Designing a minibinder against the DsbD N-terminal domain

This site asks a helical binder to cover a surface of strands and loops where hydrophobic side chains lie among charged residues and backbone polar groups. Burying the former is favorable, but any polar group stripped of water needs a new partner. The target is a thiol:disulfide interchange protein DsbD N-terminal domain-containing protein from unclassified Gammaproteobacteria. All structures and binding effects described here are computed predictions rather than measurements.

Target sequence: MKIYIFLISFFSIFCYGQIFEPNADIPEAHEAFKLSASYDEQSLSIKFDLAPNTYLYFQKIIMKGSEIKNLNPIFEATIKNKDDIFFGKVQIIDSSFKISITPNLEKKIILMFQGCFQNKVCYPAQKNNILIKYREKKISSVKISKISSKI

Starting binder sequence: MTEEEKAAANRGAYTPEGRRELRREVEEKARAGSPVAKEILRRLKRKKDFGDYKEYQDVLFELELE

In silico complex, binder last:
């Protein structure tokens, strides 16, 4: 059954004119860094599931709410130092982790991050809305949606 | 730009030829009126070969954040 999928992909590459080798070993950004949310009445946790051989730059994980409030995120992550061929001396996270925040009635939080697949390629910065609904001042739903790059 | 296109552009920026091709693309978008492309040019045009990988990527990250 995989043979049929492989043959179809090979034909599609030919139709584009530029010779592509499918990068089957290198996941796309949304496969490399999977986001999910969990919450209770007052607290929101964002889980990052990292594919093998990927890492995120700790200093490039940005959460922005309203300009008045600082979210003070709490990371449940193993942070490592790395002399990175792409960005030099940095801190990275190379395993799945969680960020916990108390949104304090914020309805929208912007999450931005950047990471790489080992020493081969870095993904463009990823930007997401975290959309929070409240019922009687308690979190009632959370939705994460990707924001198209403006670049 | 799709995730594949962004990844390919990112790979191209590793080499001087790739950076020159990315510069031409950004210049074309700036001529077409893109304010983002104009700002990329303003920040990078004085750098040799459109900057190195880190310089280019830091500009992109800053512009996404702004």
């Amino acid at each position: 059954m995989k043979i049929y999928i492989f043959l179809i992909s090979f034909f599609s590459i030919f139709c584009y004119g530029q010779i592509f080798e499918p990068n089957a070993d290198i996941p796309e950004a949304h496969e490399a860094f999977k986001l999910s949310a969990s919450y209770d009445e007052q607290s929101l946790s964002i889980k990052f599931d990292l594919a093998p051989n990927t890492y995120l730059y700790f200093q490039k994980i940005i959460m922005k709410g309203s300009e008045i409030k600082n979210l003070n995120p709490i990371f449940e992550a193993t942070i490592k130092n790395k002399d990175d061929i792409f960005f030099g001396k940095v801190q990275i996270i190379d395993s799945s982790f969680k960020i916990s925040i108390t949104p304090n009635l914020e309805k929208k939080i912007i999450l931005m991050f950047q990471g790489c697949f080992q020493n081969k390629v870095c993904y463009p910065a990823q930007k997401n809305n975290i959309l929070i609904k409240y019922r009687e001042k308690k979190i009632s739903s959370v939705k994460i949606s990707k924001i198209s790059s403006k670049i | 730009m799709t995730e594949e296109e962004k990844a390919a552009a990112n790979r191209g920026a590793y080499t001087p030829e790739g950076r020159r091709e990315l510069r031409r693309e950004v210049e074309e978008k700036a001529r077409a009126g893109s304010p983002v492309a104009k700002e990329i040019l303003r920040r990078l045009k004085r750098k040799k070969d459109f900057g190195d990988y880190k310089e280019y990527q830091d500009v992109l990250f800053e512009l996404e954040l702004e």

The 66-residue binder meets the target mainly through helices 1 and 4. Each mutant is compared with the baseline, the best design up to that point, and substitutions always refer to the binder.

1. Combining p.Lys6Phe in helix 1 with p.Gln57Phe and p.Glu64Ala in helix 4 gives a much poorer predicted binder. In the baseline, Lys6 rests on target Pro124, Gln57 hydrogen-bonds to target Gln114, and Glu64 hydrogen-bonds to target Ser149 and the backbone of Lys150 and Ile151. The new side chains cannot make such bonds, which may explain why no reliable binding arrangement emerges.

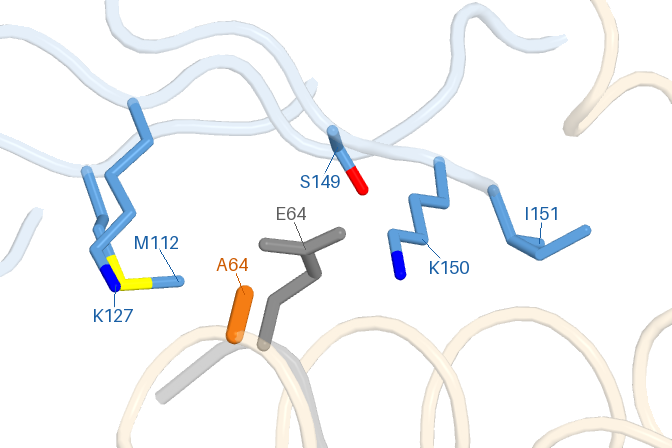
The p.Glu64Ala site near target Met112, Lys127 and Ser149 to Ile151, with the old side chain gray, the new one orange and target residues blue, as in all close-ups. Only one of the repeated predictions is pictured each time, with dashes for its possible hydrogen bonds; the discussion ignores those that don't recur across predictions.

2. The pair p.Glu3Asp (helix 1) and p.Glu64Ala is predicted to be very harmful. The shorter Asp3 loses the salt bridge to target Lys146. Ala64 keeps its packing on target Met112 and its backbone bond to Lys127, but lets go of Ser149 to Ile151. The binder shifts, and Val36 and Leu63 also detach from that tail, suggesting that Glu64 helps hold it in place.

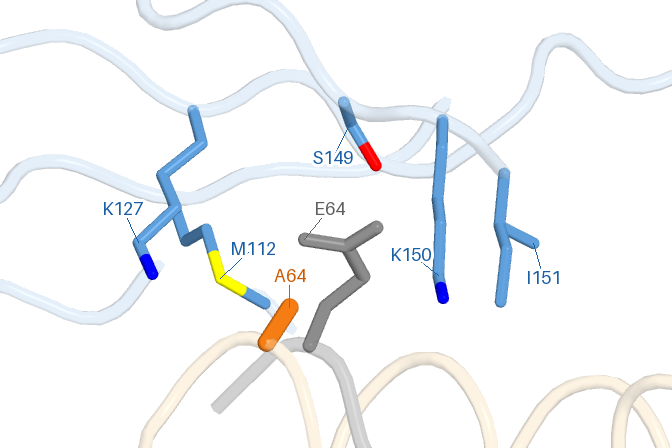
The p.Glu64Ala substitution beside target Met112, Lys127 and Ser149 to Ile151.

3. With p.Ala7Gly and p.Tyr14Phe in helix 1 and p.Ile40His in helix 3, the mutant is predicted to bind more weakly. It sits differently, losing Ala7's light touch on target Val121 and Tyr14's packing on target Phe86. Position 40 has no stable contact before or after. The missing hydroxyl could matter, as could glycine's tendency to loosen a helix.

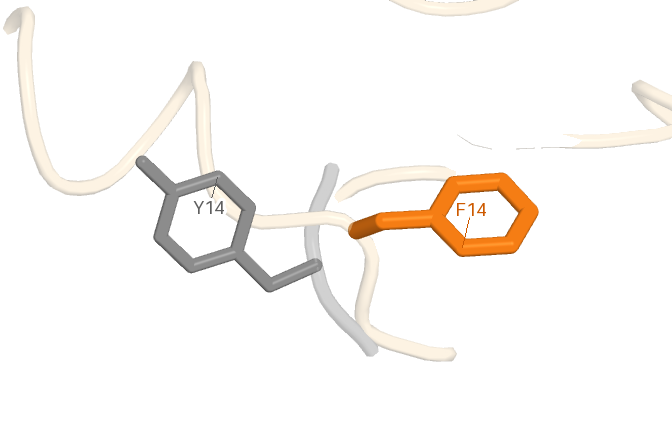
The p.Tyr14Phe site, with the old binder overlaid on the new pose and no target residue close enough to draw.

4. The substitutions p.Tyr14Asn, p.Lys54Arg and p.Phe61Thr, the latter two in helix 4, are together predicted to be very harmful. Tyr14 and Lys54 normally lie against target Phe86 and Phe87, while the Phe61 ring spans target Lys60, Ile62, Met112, Gln114 and Ala125. Threonine is probably too small and polar to cover that patch, though the mutant has no dependable pose to inspect.

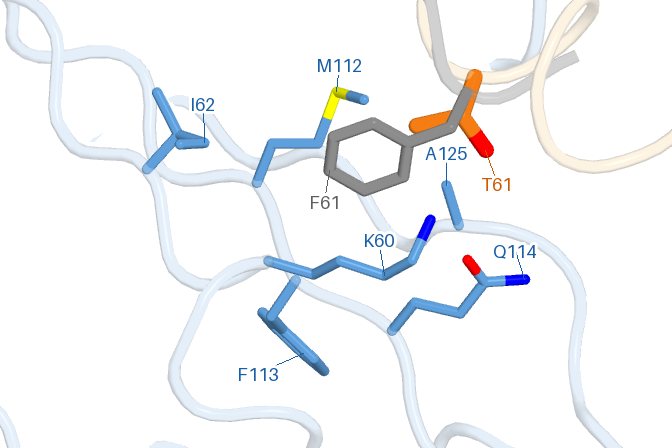
The p.Phe61Thr variant placed on the earlier pose, among target Lys60, Ile62, Met112, Gln114 and Ala125.

5. Introducing p.Lys6Met and p.Ala7Leu in helix 1, with p.Lys29Arg in helix 2, yields a better predicted binder. The pose shifts, and Met6 trades lysine's contact with target Pro124 for Asn23, Ile26 and Val121, a largely hydrophobic surface suited to an uncharged chain. Arg29 gains a hydrogen bond to the backbone of target Ile151, and binder Asn10 settles on target Val121. Leu7 has no stable contact. All three substitutions enter the new baseline, their individual contributions unresolved.

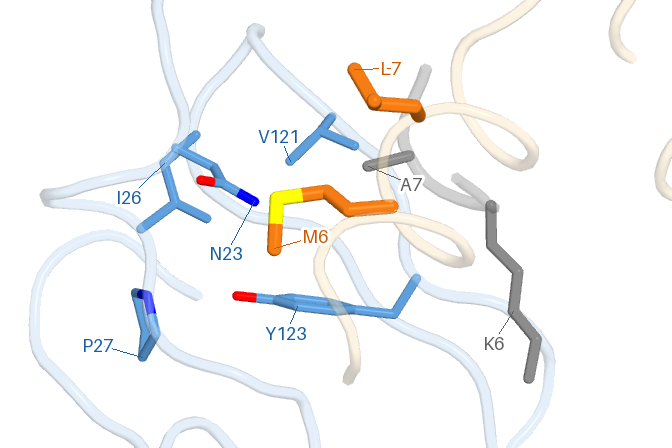
The p.Lys6Met and p.Ala7Leu sites near target Asn23, Ile26 and Val121, with the old binder overlaid on the new pose.

6. A mutant carrying p.Glu3Lys and the loop substitution p.Arg46Gly is predicted to bind more weakly. Glu3 has no stable partner in this baseline, and Lys3 only grazes target Asn23, Ile26 and Glu28. Position 46 holds no lasting contact either way, yet binder Asn10, Val36 and Leu63 lose interactions. A more flexible loop is one possible cause.

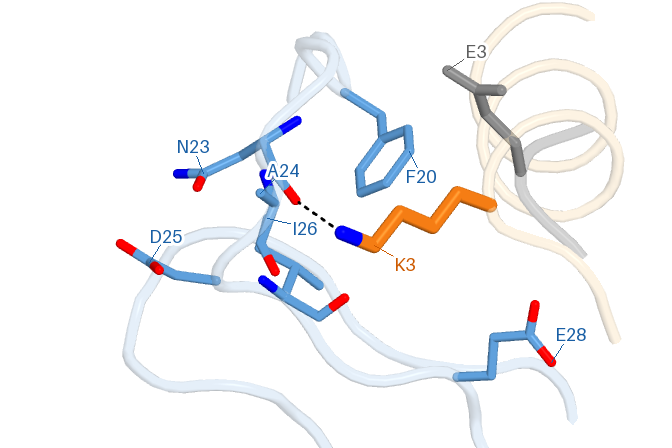
The p.Glu3Lys substitution near target Asn23, Ile26 and Glu28.

7. Together, p.Glu3Arg, p.Arg29His and p.Leu60Glu (helix 4) make a far poorer predicted binder, with no trustworthy placement on the target. In the baseline, Arg29 bonds to the backbone of target Ile151, and binder Leu60 packs against the same residue. Histidine may lack the reach, and glutamate would put a charge against a hydrophobic side chain.

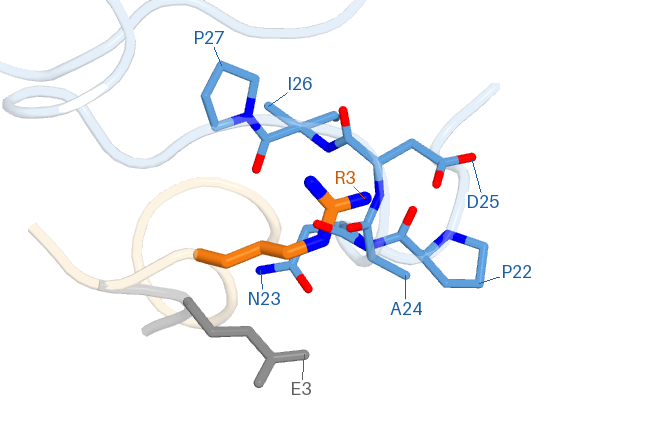
The p.Glu3Arg variant placed on the earlier pose, beside target Pro22 to Pro27.

8. Next come p.Met1Ser at the N-terminus, p.Phe61Ile and p.Glu64Met, and the mutant is predicted to bind much more weakly. Its position is unresolved. Serine offers little to replace Met1's packing on target Tyr123 and Pro124, isoleucine lacks Phe61's broad face, and methionine cannot reproduce Glu64's bonds to the target's tail. Hydrophobicity alone seems insufficient in helix 4.

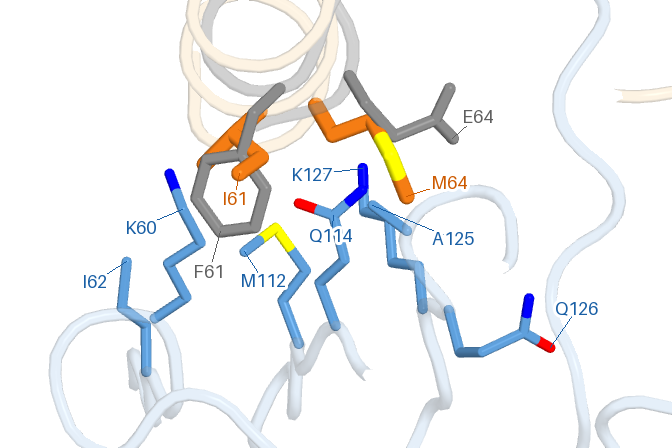
The p.Glu64Met and p.Phe61Ile substitutions near target Ile62, Met112, Ala125 and Lys127.

9. Pairing p.Glu3Lys with p.Asn10Asp, both in helix 1, is predicted to be very helpful. Lys3 now hydrogen-bonds to the backbone of target Ile26 and lies against Glu28, whose charge complements it. Asp10 gives up asparagine's bond to the backbone of target Lys120, keeps the one to Cys122, and packs on both Val121 and Cys122. Binder Met6 gains target Pro124, and Leu7 gains target Asn23 and Ile26. A carboxylate is a good acceptor for a backbone NH and may help seat the helix. Since Lys3 also appeared in mutant 6, its value seems to depend on context. This mutant becomes the baseline.

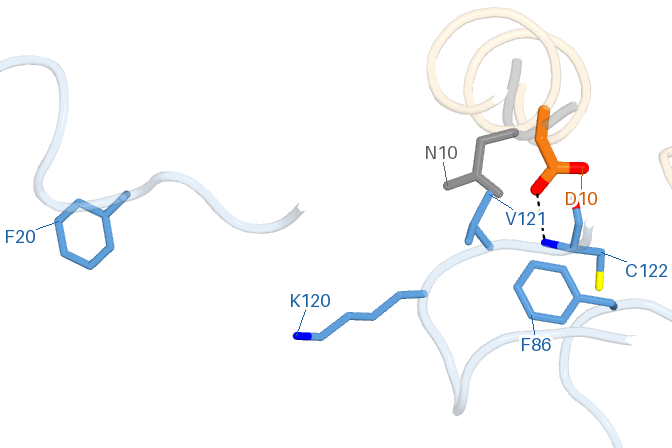
The p.Asn10Asp substitution beside target Lys120, Val121 and Cys122.

10. The aromatic substitutions p.Lys54Phe and p.Glu64Tyr produce a much poorer predicted binder. They replace a flexible chain lying on target Phe87 and the carboxylate that bonds to target Ser149 and Lys150. No convincing complex forms, perhaps because rigid rings fit these spaces badly or because the carboxylate is gone.

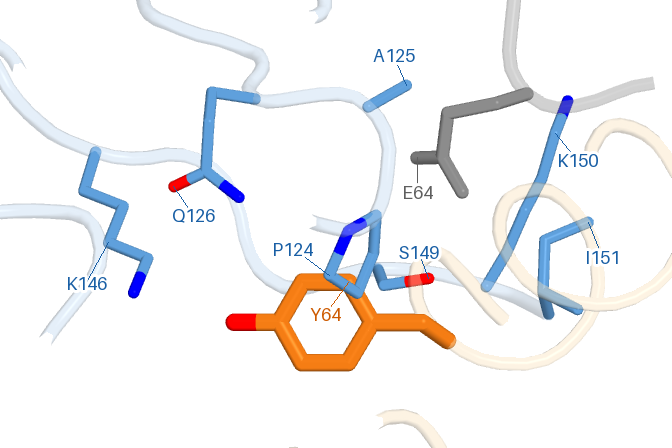
The p.Glu64Tyr variant placed on the earlier pose, near target Ala125 and Ser149 to Ile151.

11. Within helix 4, p.Tyr53Met, p.Asp58Asn and p.Glu64Gln are jointly predicted to be very harmful. Met53 keeps target Phe86 but loses Phe87. Asn58 also leaves Phe87 and reduces the salt bridge with target Lys60 to a hydrogen bond. Gln64, despite its glutamate-like shape, releases target Ser149 to Ile151, hinting that the charge matters. The binder shifts, and Lys3 and Met6 lose contacts too.

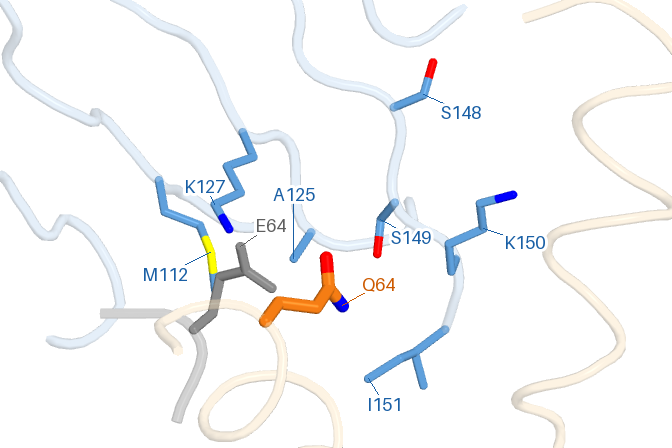
The p.Glu64Gln substitution near target Met112, Lys127 and Ser149 to Ile151.

12. With p.Asp10Asn, p.Tyr14Asn and p.Gln57Met, the design is predicted to bind far more weakly. Asn10 bonds to the backbone of target Lys120 instead of Cys122. The small Asn14 leaves target Phe86 and merely brushes Ile85, while Met57 preserves the packing on Phe87. Binder Leu7 also loses target Ile26, and Arg29 its bond to Ile151. Despite some new packing elsewhere, helix 1 appears less well seated.

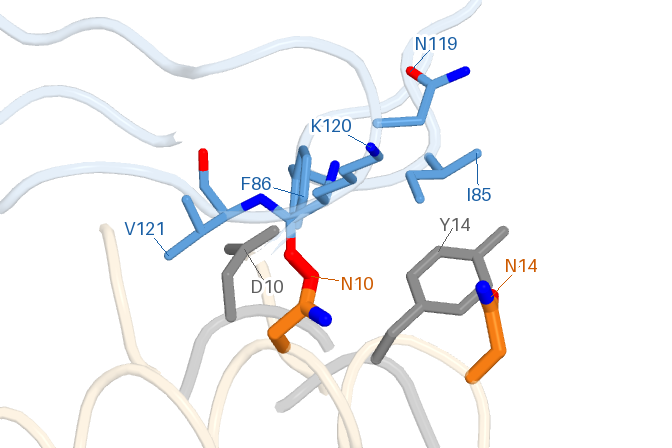
The p.Asp10Asn and p.Tyr14Asn sites near target Ile85, Phe86, Lys120 and Val121, with the old binder overlaid on the new pose.

13. Combining p.Phe61Ile with p.Glu66Gly at the C-terminus is predicted to be very harmful, and no credible pose results. Glu66 bonds to target Lys150 through its backbone, which glycine could in principle still do. Suspicion therefore falls more on losing the Phe61 ring from the patch around target Ile62 and Met112, although added flexibility may contribute.

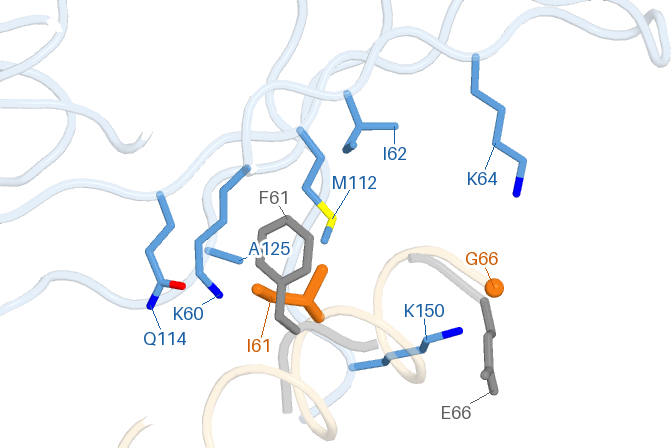
The p.Phe61Ile and p.Glu66Gly variant placed on the earlier pose, near target Ile62, Met112 and Lys150.

14. The set p.Lys3Arg, p.Asp10Asn and p.Leu65Met (helix 4) makes a far poorer predicted binder. Arg3 leaves target Ile26 and Glu28 for Phe20. Asn10 keeps the backbone bond to target Cys122 but loses its packing, and binder Met6 and Leu7 shed contacts. Met65 covers target Ile62 and Met112 as leucine does, so the trouble probably lies in helix 1.

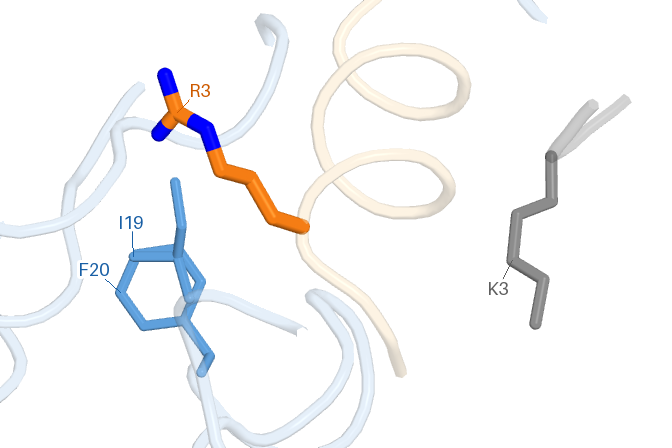
The p.Lys3Arg site near target Ile19 and Phe20, with the old binder overlaid on the new pose.

15. When p.Leu60Ser joins p.Glu64Lys, the mutant is predicted to bind much more weakly. Serine removes most of the hydrophobic surface offered to target Ile151. Lysine replaces a hydrogen-bond acceptor with a positive donor near target Lys127 and Lys150. Either could explain why the binder finds no well-defined position.

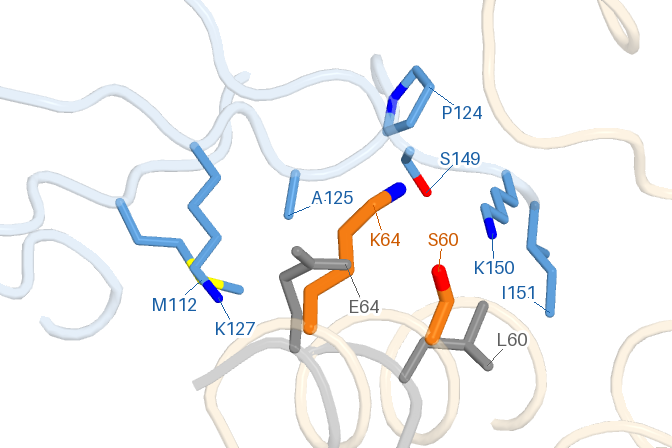
The p.Glu64Lys and p.Leu60Ser substitutions near target Met112, Lys127 and Ser149 to Ile151.

16. The combination of p.Asp10Glu and p.Glu66Pro is predicted to be very harmful. Glu10 retains aspartate's interactions with target Val121 and Cys122. Pro66 exchanges the backbone bond to target Lys150 for one to target Lys64, packing there and on Ile110. Binder Glu64 even gains a salt bridge to target Lys127. These contacts do not explain the outcome.

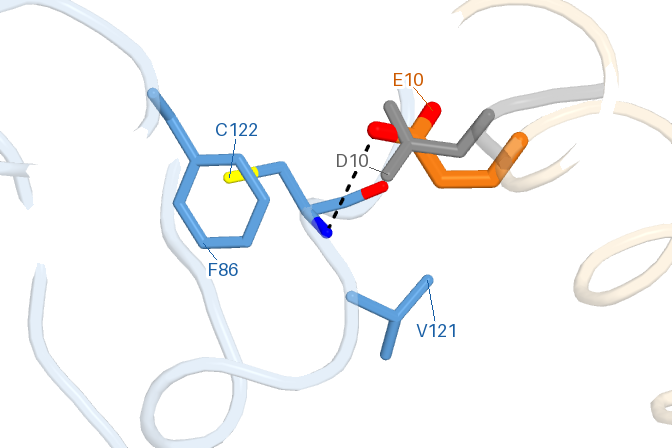
The p.Asp10Glu substitution beside target Phe86, Val121 and Cys122.

17. A mutant with p.Leu7Ile, p.Asp10Asn and p.Ala32Arg (helix 2) is a much poorer predicted binder. Ile7 loses leucine's packing on target Asn23, Ile26 and Val121, possibly because it branches closer to the backbone. Asn10 keeps Val121 but loses Cys122, and position 32 makes no stable contact with either side chain. Binder Lys3, Met6 and Tyr14 also lose interactions, suggesting that helix 1's contacts support one another.

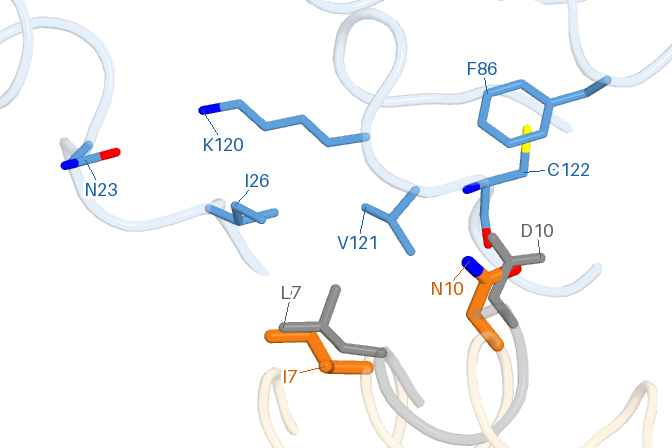
The p.Asp10Asn and p.Leu7Ile substitutions near target Asn23, Ile26, Val121 and Cys122.

The best design is mutant 9, which carries p.Glu3Lys, p.Lys6Met, p.Ala7Leu, p.Asn10Asp and p.Lys29Arg. It has a confidently modelled interface and is predicted to bind much more tightly than the starting design.

Final binder sequence: MTKEEMLAADRGAYTPEGRRELRREVEERARAGSPVAKEILRRLKRKKDFGDYKEYQDVLFELELE

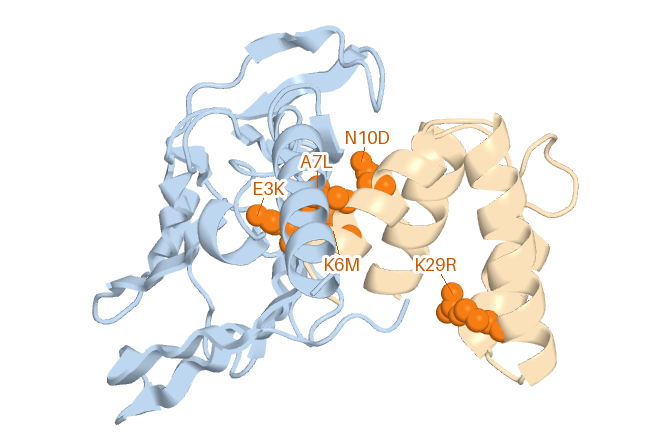
The final complex, with the target pale blue, the binder pale orange and side chains that differ from the start as orange spheres.

What this target wants is inferred from combined substitutions, since none was tested alone. In helix 4, the predictions favor a broad aromatic ring at binder position 61, over target Ile62 and Met112, with a hydrophobic neighbor at 65. They favor glutamate at 64 to hydrogen-bond with the target's tail, where binder Leu60, Val36 and Arg29 meet target Ile151. Binder Tyr14, Tyr53, Lys54 and Gln57 cover target Phe86 and Phe87, while Asp58 pairs with target Lys60.

In helix 1, the predictions favor lysine at 3 beside target Glu28, methionine and leucine at 6 and 7 against the hydrophobic loop surface, and aspartate at 10 against the Cys122 backbone. They disfavor combinations that shrink Phe61, replace Glu64, make Leu60 polar, or swap out Tyr14 or Asp10. Even conservative exchanges deserve caution, because reach, branching and charge all appear to matter at this site.